# Shaping a minibinder for a bacterial tRNA methyltransferase

A methionine on a helix, lying beside the open edge of a β-strand, marks this site on the tRNA (Cmo5U34)-methyltransferase of Parachlamydia acanthamoebae. The binder is a 65-residue miniprotein.

Target sequence: MLAQEHWNMIVAKECEESFFLDKLHPFLTLQSQIVDYGCNQGHLLYEFKANGYRNLIGFDSSSIAIERGKLIYPELDLRVLEKGMHIPCLDASLDAVVLSSALHHISNALERELLMADIWRVLKNKGILYVSDFLICEHSFSQGNYVNGFKEFNDWGLHVAENQFVVRHYSVQAIMDLLKNFEIQWFEQFDFRELPTRRFHCIARKRFH

Starting binder: MTRRVRRLLDLDGRRVVVDLDEGQSEPVEAYRQGDRAYVLVRLRDAEATEVRIRDRLVPARLEAA

Co-folded model of the target and the binder:
Amino acid sequence: MLAQEHWNMIVAKECEESFFLDKLHPFLTLQSQIVDYGCNQGHLLYEFKANGYRNLIGFDSSSIAIERGKLIYPELDLRVLEKGMHIPCLDASLDAVVLSSALHHISNALERELLMADIWRVLKNKGILYVSDFLICEHSFSQGNYVNGFKEFNDWGLHVAENQFVVRHYSVQAIMDLLKNFEIQWFEQFDFRELPTRRFHCIARKRFH
Amino acid sequence: MTRRVRRLLDLDGRRVVVDLDEGQSEPVEAYRQGDRAYVLVRLRDAEATEVRIRDRLVPARLEAA
């Protein structure tokens, strides 16, 4: 049992990390301009840096997370995000935007559309978006949350999480709709038998015309 | 060795066609994004007992009406 639980944790971590970095490398160079939107303390950006990427900026609305991240990773460029749904970068200046575990906190549909438009704006012609977040999960614990959320918000997947934040888990179709101005290059989803978690990972390229 | 088999799915009354390697994946659901169609296919990962579902989105053809 303990060995199996340890293995489960290793497999989950390896799947997430493998899908993230191994899938991204072909789209990027070490000189790529990369922004992590919703970077928290900067753990993900540190993995980029450890793999030789140099042009990294992280934004997060939590000044506490940014302050702590600067202590842990003093070599990272971490900044407090002043205006939500707006990346303080020039048009067509970035090779990649990372949106990892941030989308579920953006529960307002208009705000999600505004963010997607701003990501499109800051990306270069061949620029990519990496997005990863939670999907609607069939696990009974998750279903209980969605039932309670539906009673409160009349919106399936929108619910109050254990940390009291309002969050949204998405259907695959909802993600497809959100990415309408992007061309999907890679998309995988998975869940785990013992965890009430279903996630997706997606690389999408900026679409024109 | 690996044969390609044509699989058909329904999406809002239209036929979606995808060619898959026989025995290696199973179509789950079709999705549409404008004129583009995709099929989510279930991958058969034999040894990862903790992973219940692993699916990949692949391009598919949306047949003319």

That methionine is the target's M176, and binder residues Y31, Q33, Y38 and L57 gather around it. The binder's fifth strand, residues 52 to 57, pairs its backbone with target F187, Q189 and D191, while the preceding loop reaches target R193.

All structures and binding changes here are computed predictions, and none has been checked by experiment. Each variant carries mutations in the binder and is compared with the incumbent, the best design so far.

## 1. E50→L and L57→K

Is the variant with E50→L and L57→K better, worse or tied? Far worse, by prediction, so the starting design stays.

In the incumbent, binder E50 rests against target N8 and pairs its backbone with R193. Binder L57 sits among the target's hydrophobic M176, I184 and F187. The variant cannot be placed reliably, so its contacts are unknown. Burying a charged lysine in that patch is a plausible cost, though the loop mutation may contribute.

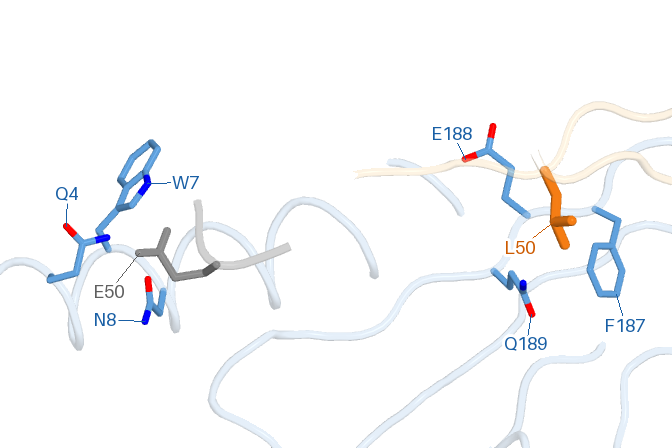
E50→L overlaid on the incumbent's pose near target Q4, W7 and N8, with the old side chain gray, the new one orange and target residues blue. Only one of the repeated predictions is pictured each time, with dashes for its possible hydrogen bonds; a bond that most other predictions lack is treated as absent in the text.

## 2. L40→E and D55→F

Do L40→E and D55→F make the association less stable? Yes, the modelled association is much less stable, and both are dropped.

Binder L40, on the fourth strand, lies against target F187 and Q189, and binder D55 hydrogen-bonds to Q189. No trustworthy arrangement emerges for the variant. A carboxylate may be a poor neighbour for the target's aromatic ring, but the two mutations cannot be judged separately.

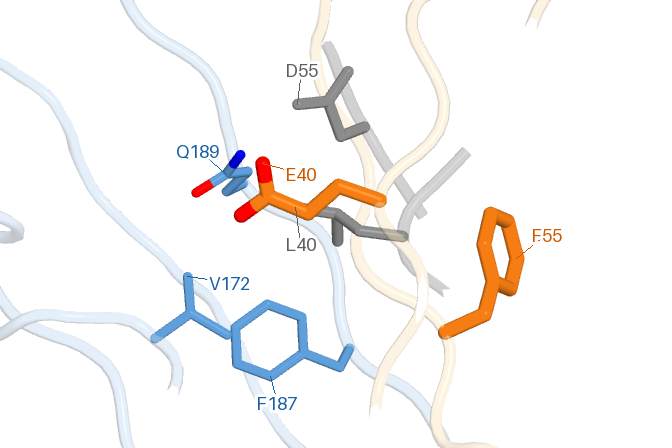
D55→F and L40→E overlaid on the incumbent's pose, with target V172, F187 and Q189.

## 3. Y38→F and D55→N

Does binding survive Y38→F and D55→N intact? Yes, predicted binding is about the same, and the incumbent stays.

On the binder's fourth strand, F38 touches target M176 as the tyrosine does, suggesting that the hydroxyl adds little. Binder N55 keeps the backbone pairing with target Q189 but gives up the aspartate's other contacts with it. Packing also thins around binder Q33, L40 and L57, at no evident net cost.

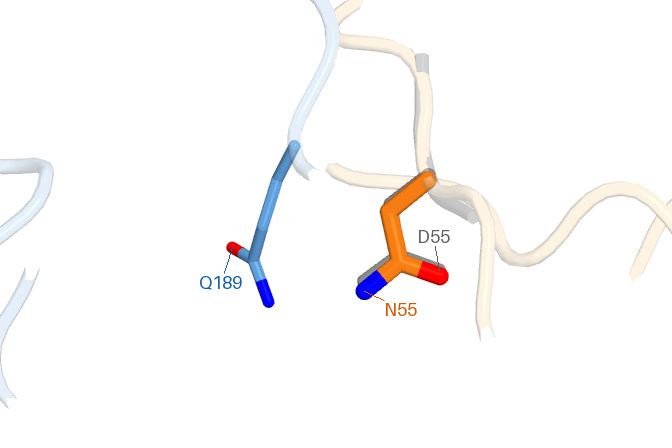
D55→N beside target Q189.

## 4. L40→N and R52→H

How does the variant with L40→N and R52→H rate: better, worse or a tie? It is predicted to be worse and is set aside.

Binder N40 trades leucine's packing against target F187 and Q189 for a hydrogen bond to Q189. On the fifth strand, H52 keeps its backbone pairing and touches target F192 and R193, but loses arginine's salt bridge to D191. Binder Y31 and L57 also shed hydrophobic contacts. Together these losses seem to outweigh a new salt bridge between binder D55 and target R198.

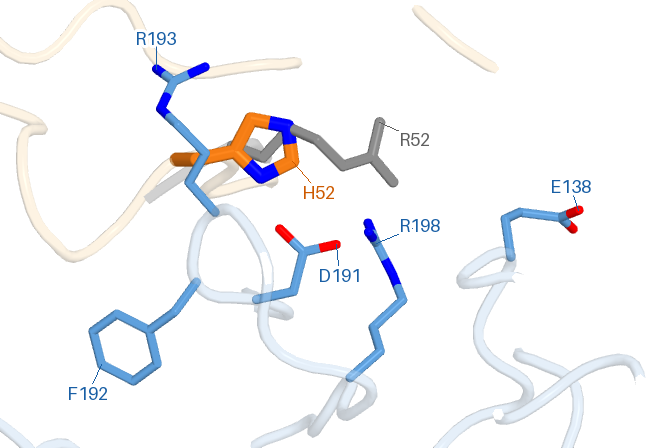
R52→H with target D191, F192, R193 and R198.

## 5. V51→R and D55→R

Is the complex less stable with V51→R and D55→R? Yes, it is computed to be far less stable, so the incumbent holds.

Beforehand, the binder's loop residue V51 leans on target F192, and D55 bonds to target Q189. The variant has no dependable docked structure, so contacts cannot explain the result or show whether one arginine or both are responsible.

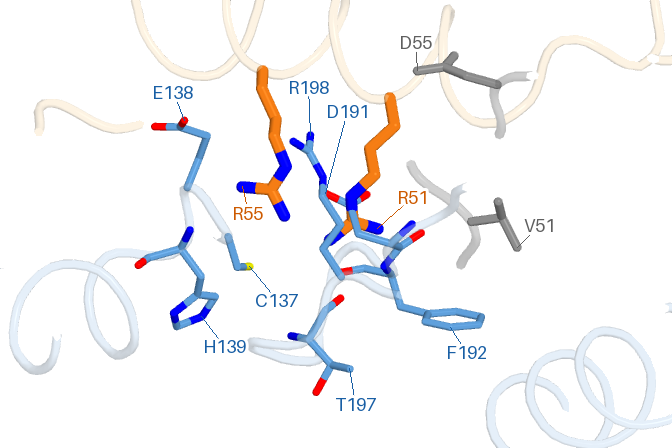
D55→R and V51→R overlaid on the incumbent's pose, with target E138, D191, F192 and R198.

## 6. Y31→F and R56→H

Does binding come through Y31→F and R56→H intact? No, it is predicted to weaken, and neither is kept.

On the binder's third strand, F31 preserves the tyrosine's contacts with target V172, Q173 and M176. Binder H56 still touches target E188, but a hydrogen bond replaces arginine's salt bridge. Histidine is shorter and mostly neutral, making the lost charge pair the likelier cause.

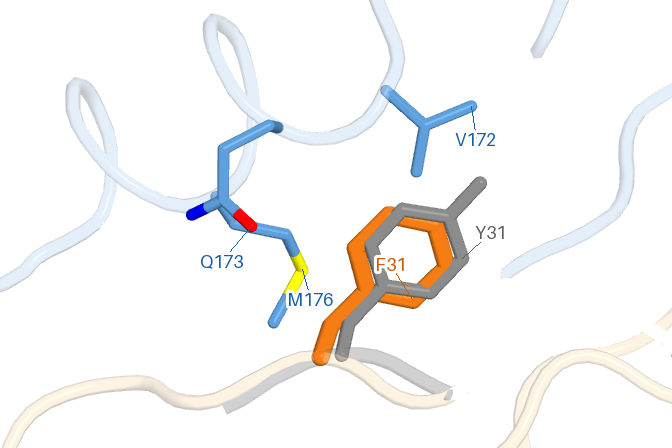
Y31→F against target V172, Q173 and M176.

## 7. R32→T and V51→G

Better, worse or a tie for R32→T with V51→G? The prediction is a tie, which leaves the incumbent in place.

Binder residue 32 bonds to target Q173 through its backbone, which threonine does equally well. Binder G51 loses valine's contact with target F192 and only grazes R193, and the neighbouring T49 and E50 lose their backbone bonds to that arginine. Gains elsewhere may compensate, including a salt bridge from binder R36 to target E183.

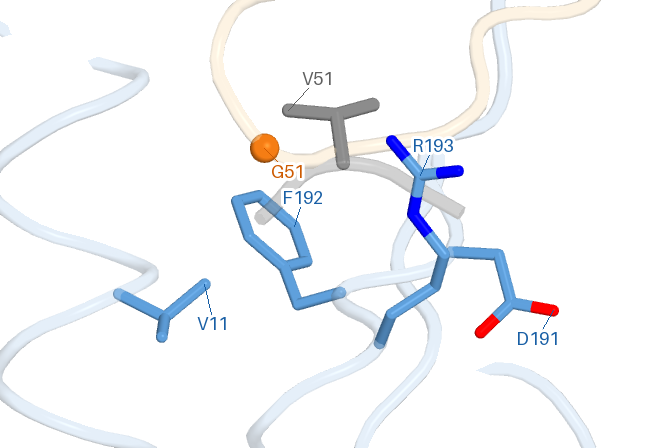
V51→G near target V11, D191, F192 and R193.

## 8. E50→P and D55→Y

Do E50→P and D55→Y make the association less stable? No, the modelled association becomes more stable, and this variant is the new incumbent.

Binder Y55 keeps the backbone pairing with target Q189, lies across Q189 and D191, and hydrogen-bonds to D191. It also removes a negative charge near that aspartate. Binder P50 gives up contact with target N8 but still bonds to R193 through its backbone, and binder V51 now pairs with R193 as T49 and R52 lose backbone bonds. Tyrosine's reach and proline's stiffening of the loop could both help.

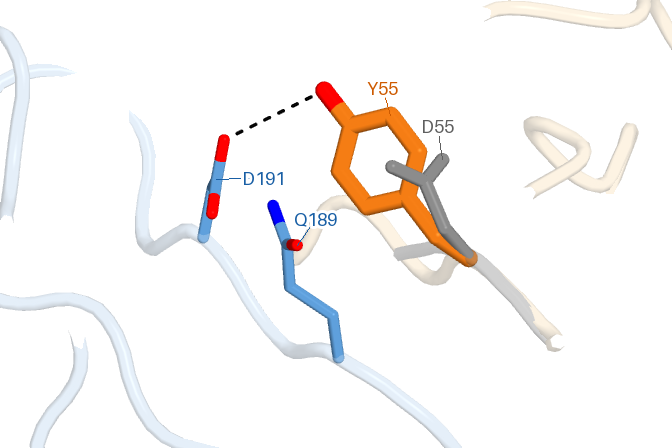
D55→Y with target Q189 and D191.

## 9. Q33→H and V51→R

Does binding survive Q33→H and V51→R intact? Yes, and it is predicted to improve, so both join P50 and Y55 in the incumbent.

On the binder's third strand, Q33 bonds to the backbone of target M176 and L179. H33 bonds to that of L179 and F182, and sets its ring against M176 and I184. In the loop, V51, which by now touches target W7 and V11, gives way to an arginine stretching along target E14, F192, R193 and L195.

V51→R also appears in variant 5, so that poor result probably reflects D55→R or the different surrounding sequence. One bad pair need not condemn both members.

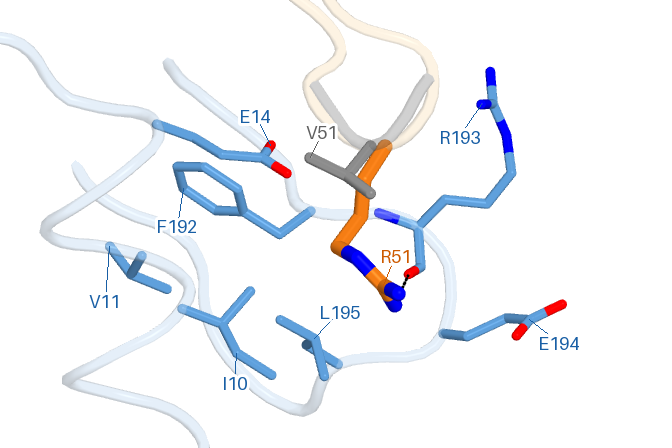
V51→R among target E14, F192, R193 and L195.

## 10. R32→K and Y55→S

Is the variant with R32→K and Y55→S better, worse or tied? Worse, as computed, and it is discarded.

Binder K32 retains the backbone bond to target Q173. Binder S55 still pairs with target Q189 but lacks tyrosine's contacts with D191, and binder R51 loses packing against target R193 and L195. Since position 32 makes the same contact as before, serine's short reach is the more likely explanation.

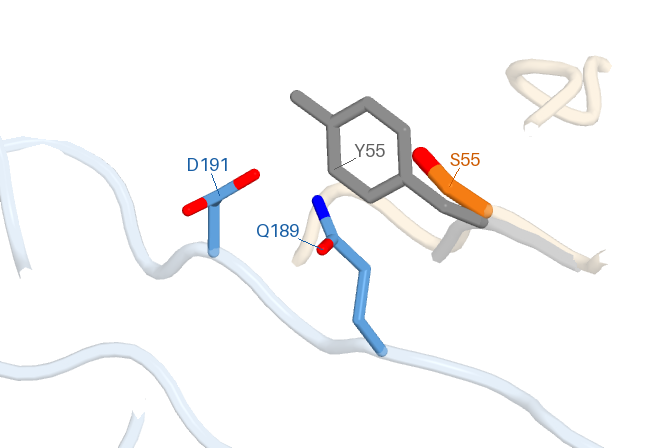
Y55→S with target Q189 and D191.

## 11. H33→P and P50→V

Do H33→P and P50→V destabilize the complex? Yes, its predicted stability falls sharply, and the incumbent stands.

Binder P33 still touches target M176 but loses histidine's contact with I184 and its bonds to the L179 and F182 backbone. Proline also suits strands poorly, which may be why binder R32 lets go of target Q173. Binder V50 merely brushes target R193, without the earlier backbone bond. New contacts, such as a salt bridge from binder D35 to target R207, do not make up the difference.

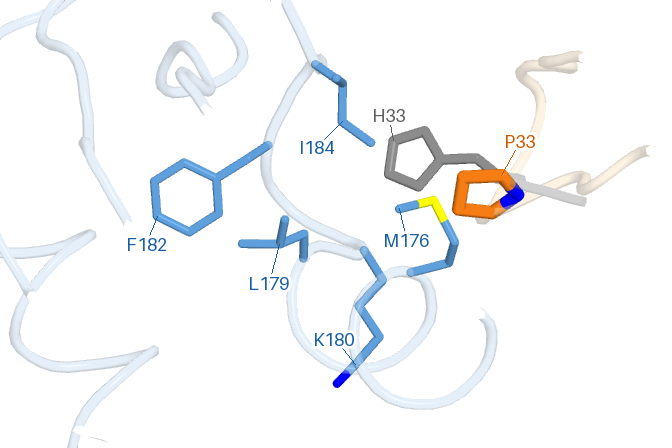
H33→P with target M176, L179, F182 and I184.

## 12. R54→Y and L57→F

Is binding left intact by R54→Y and L57→F? No, it is expected to weaken, so neither is adopted.

Binder Y54 lies against target E188 and F190 as arginine does, but cannot form the salt bridge to E188. Binder F57 adds target V172 and I184 to leucine's contacts with M176 and F187, while binder R51 and R56 lose some packing. The missing charge may outweigh the extra hydrophobic contact, or the larger ring may shift the strand.

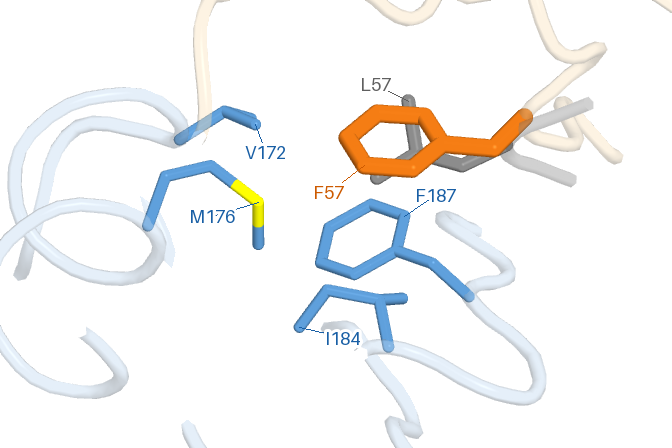
L57→F among target V172, M176, I184 and F187.

## 13. R52→Y and L57→Y

Which describes R52→Y with L57→Y: better, worse or a tie? Worse, in the prediction, and the incumbent remains.

Binder Y52 touches target F190 and F192, just as the incumbent's arginine does. Binder Y57 keeps leucine's contacts, reaches target V172 and hydrogen-bonds to Q189. These local contacts do not explain the decline, although binder L40 and R51 lose packing elsewhere.

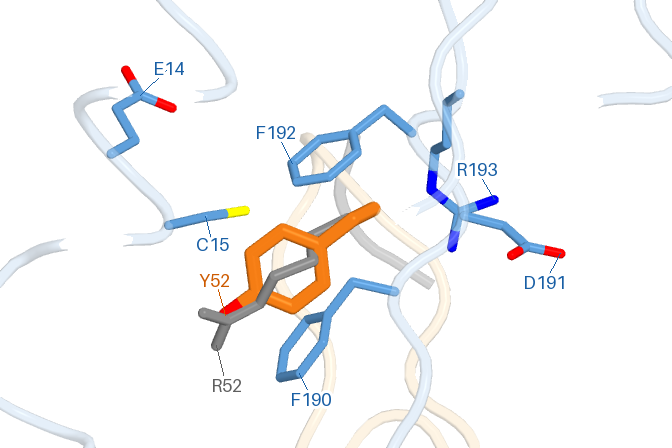
R52→Y near target E14, F190 and F192.

## 14. L40→P and R54→E

Does the association become less stable with L40→P and R54→E? Yes, far less stable in the model, and both are rejected.

Binder P40 scarcely reaches target Q189, against which leucine rests, and it may distort the fourth strand. Binder E54 keeps contact with target F190 but turns the salt bridge to E188 into a meeting of negative charges. Either change could be costly, and binder Y31 and R51 lose packing too.

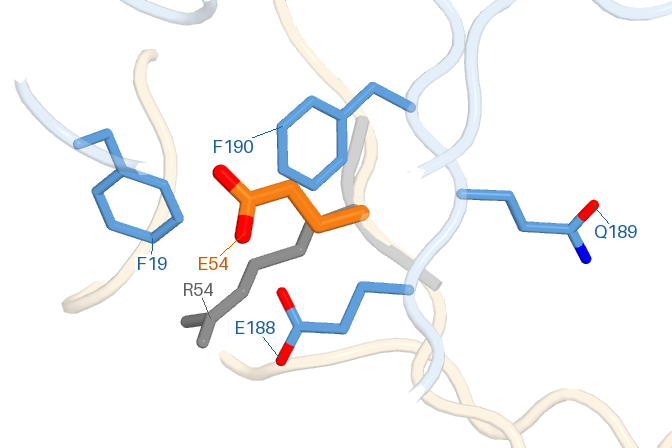
R54→E with target F19, E188, Q189 and F190.

## 15. L40→F and R56→Q

Does binding survive L40→F and R56→Q intact? No, predicted binding weakens greatly, and the incumbent is unchanged.

Binder F40 adds target V172 and F187 to leucine's contact with Q189. Binder Q56, however, loses the salt bridge to target E188 and only skims W186, F187 and E188. As in variant 6, losing this arginine accompanies a decline, though crowding by the new ring may share the blame.

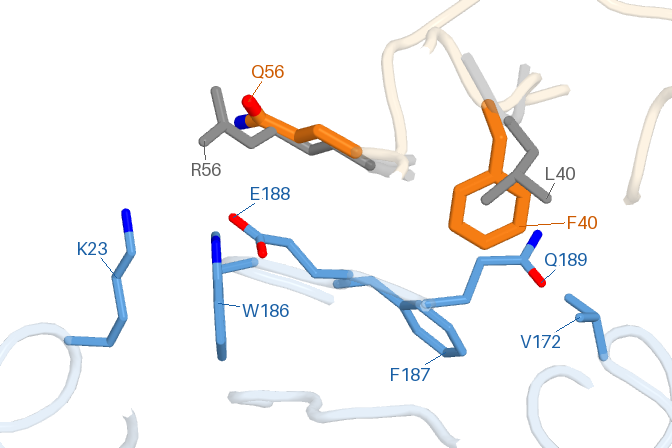
R56→Q and L40→F with target V172, W186, F187, E188 and Q189.

## Which design comes out ahead?

Variant 9 is the best overall. It carries Q33→H, E50→P, V51→R and D55→Y, and is predicted to bind far better than the starting design, with a confidently modelled interface.

Final binder: MTRRVRRLLDLDGRRVVVDLDEGQSEPVEAYRHGDRAYVLVRLRDAEATPRRIRYRLVPARLEAA

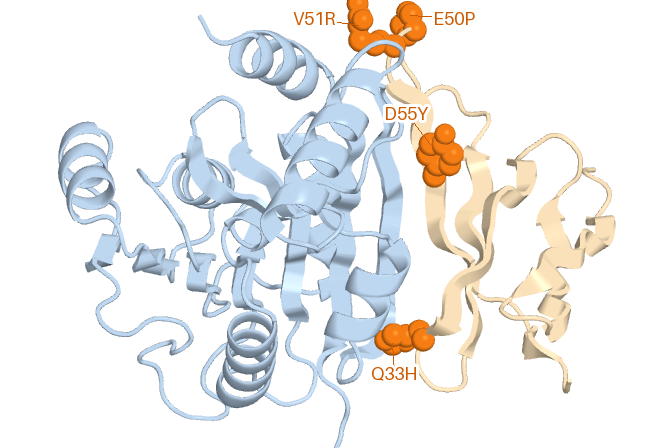
The whole final complex, with the target pale blue, the binder pale orange and the side chains that differ from the start as orange spheres.

## What does this target want from a binder?

The predictions favor a strand and adjoining loop whose backbone, at binder positions 51, 53, 55 and 57, pairs with target R193, D191, Q189 and F187. Side-chain preferences are inferences, since the mutations come in pairs. Arginines at binder 54 and 56 suit target E188, and a tyrosine at 55 spans target Q189 and D191. In the binder's loop, the favored combination is proline at 50 and a long arginine at 51.

Around target M176 and I184, the predictions favor a binder histidine at 33 that both packs and bonds to the target backbone, an aromatic ring at 38 and leucine at 57. Binder Y31 covers the nearby helix, and leucine remains the preferred residue at 40.

They disfavor removing the positive charge at binder 54 or 56, shrinking 55 to serine, and placing proline at strand positions 33 or 40. Variants with charged, polar or aromatic replacements for the leucines at 40 and 57 also fare worse, even when a larger ring touches more of the target.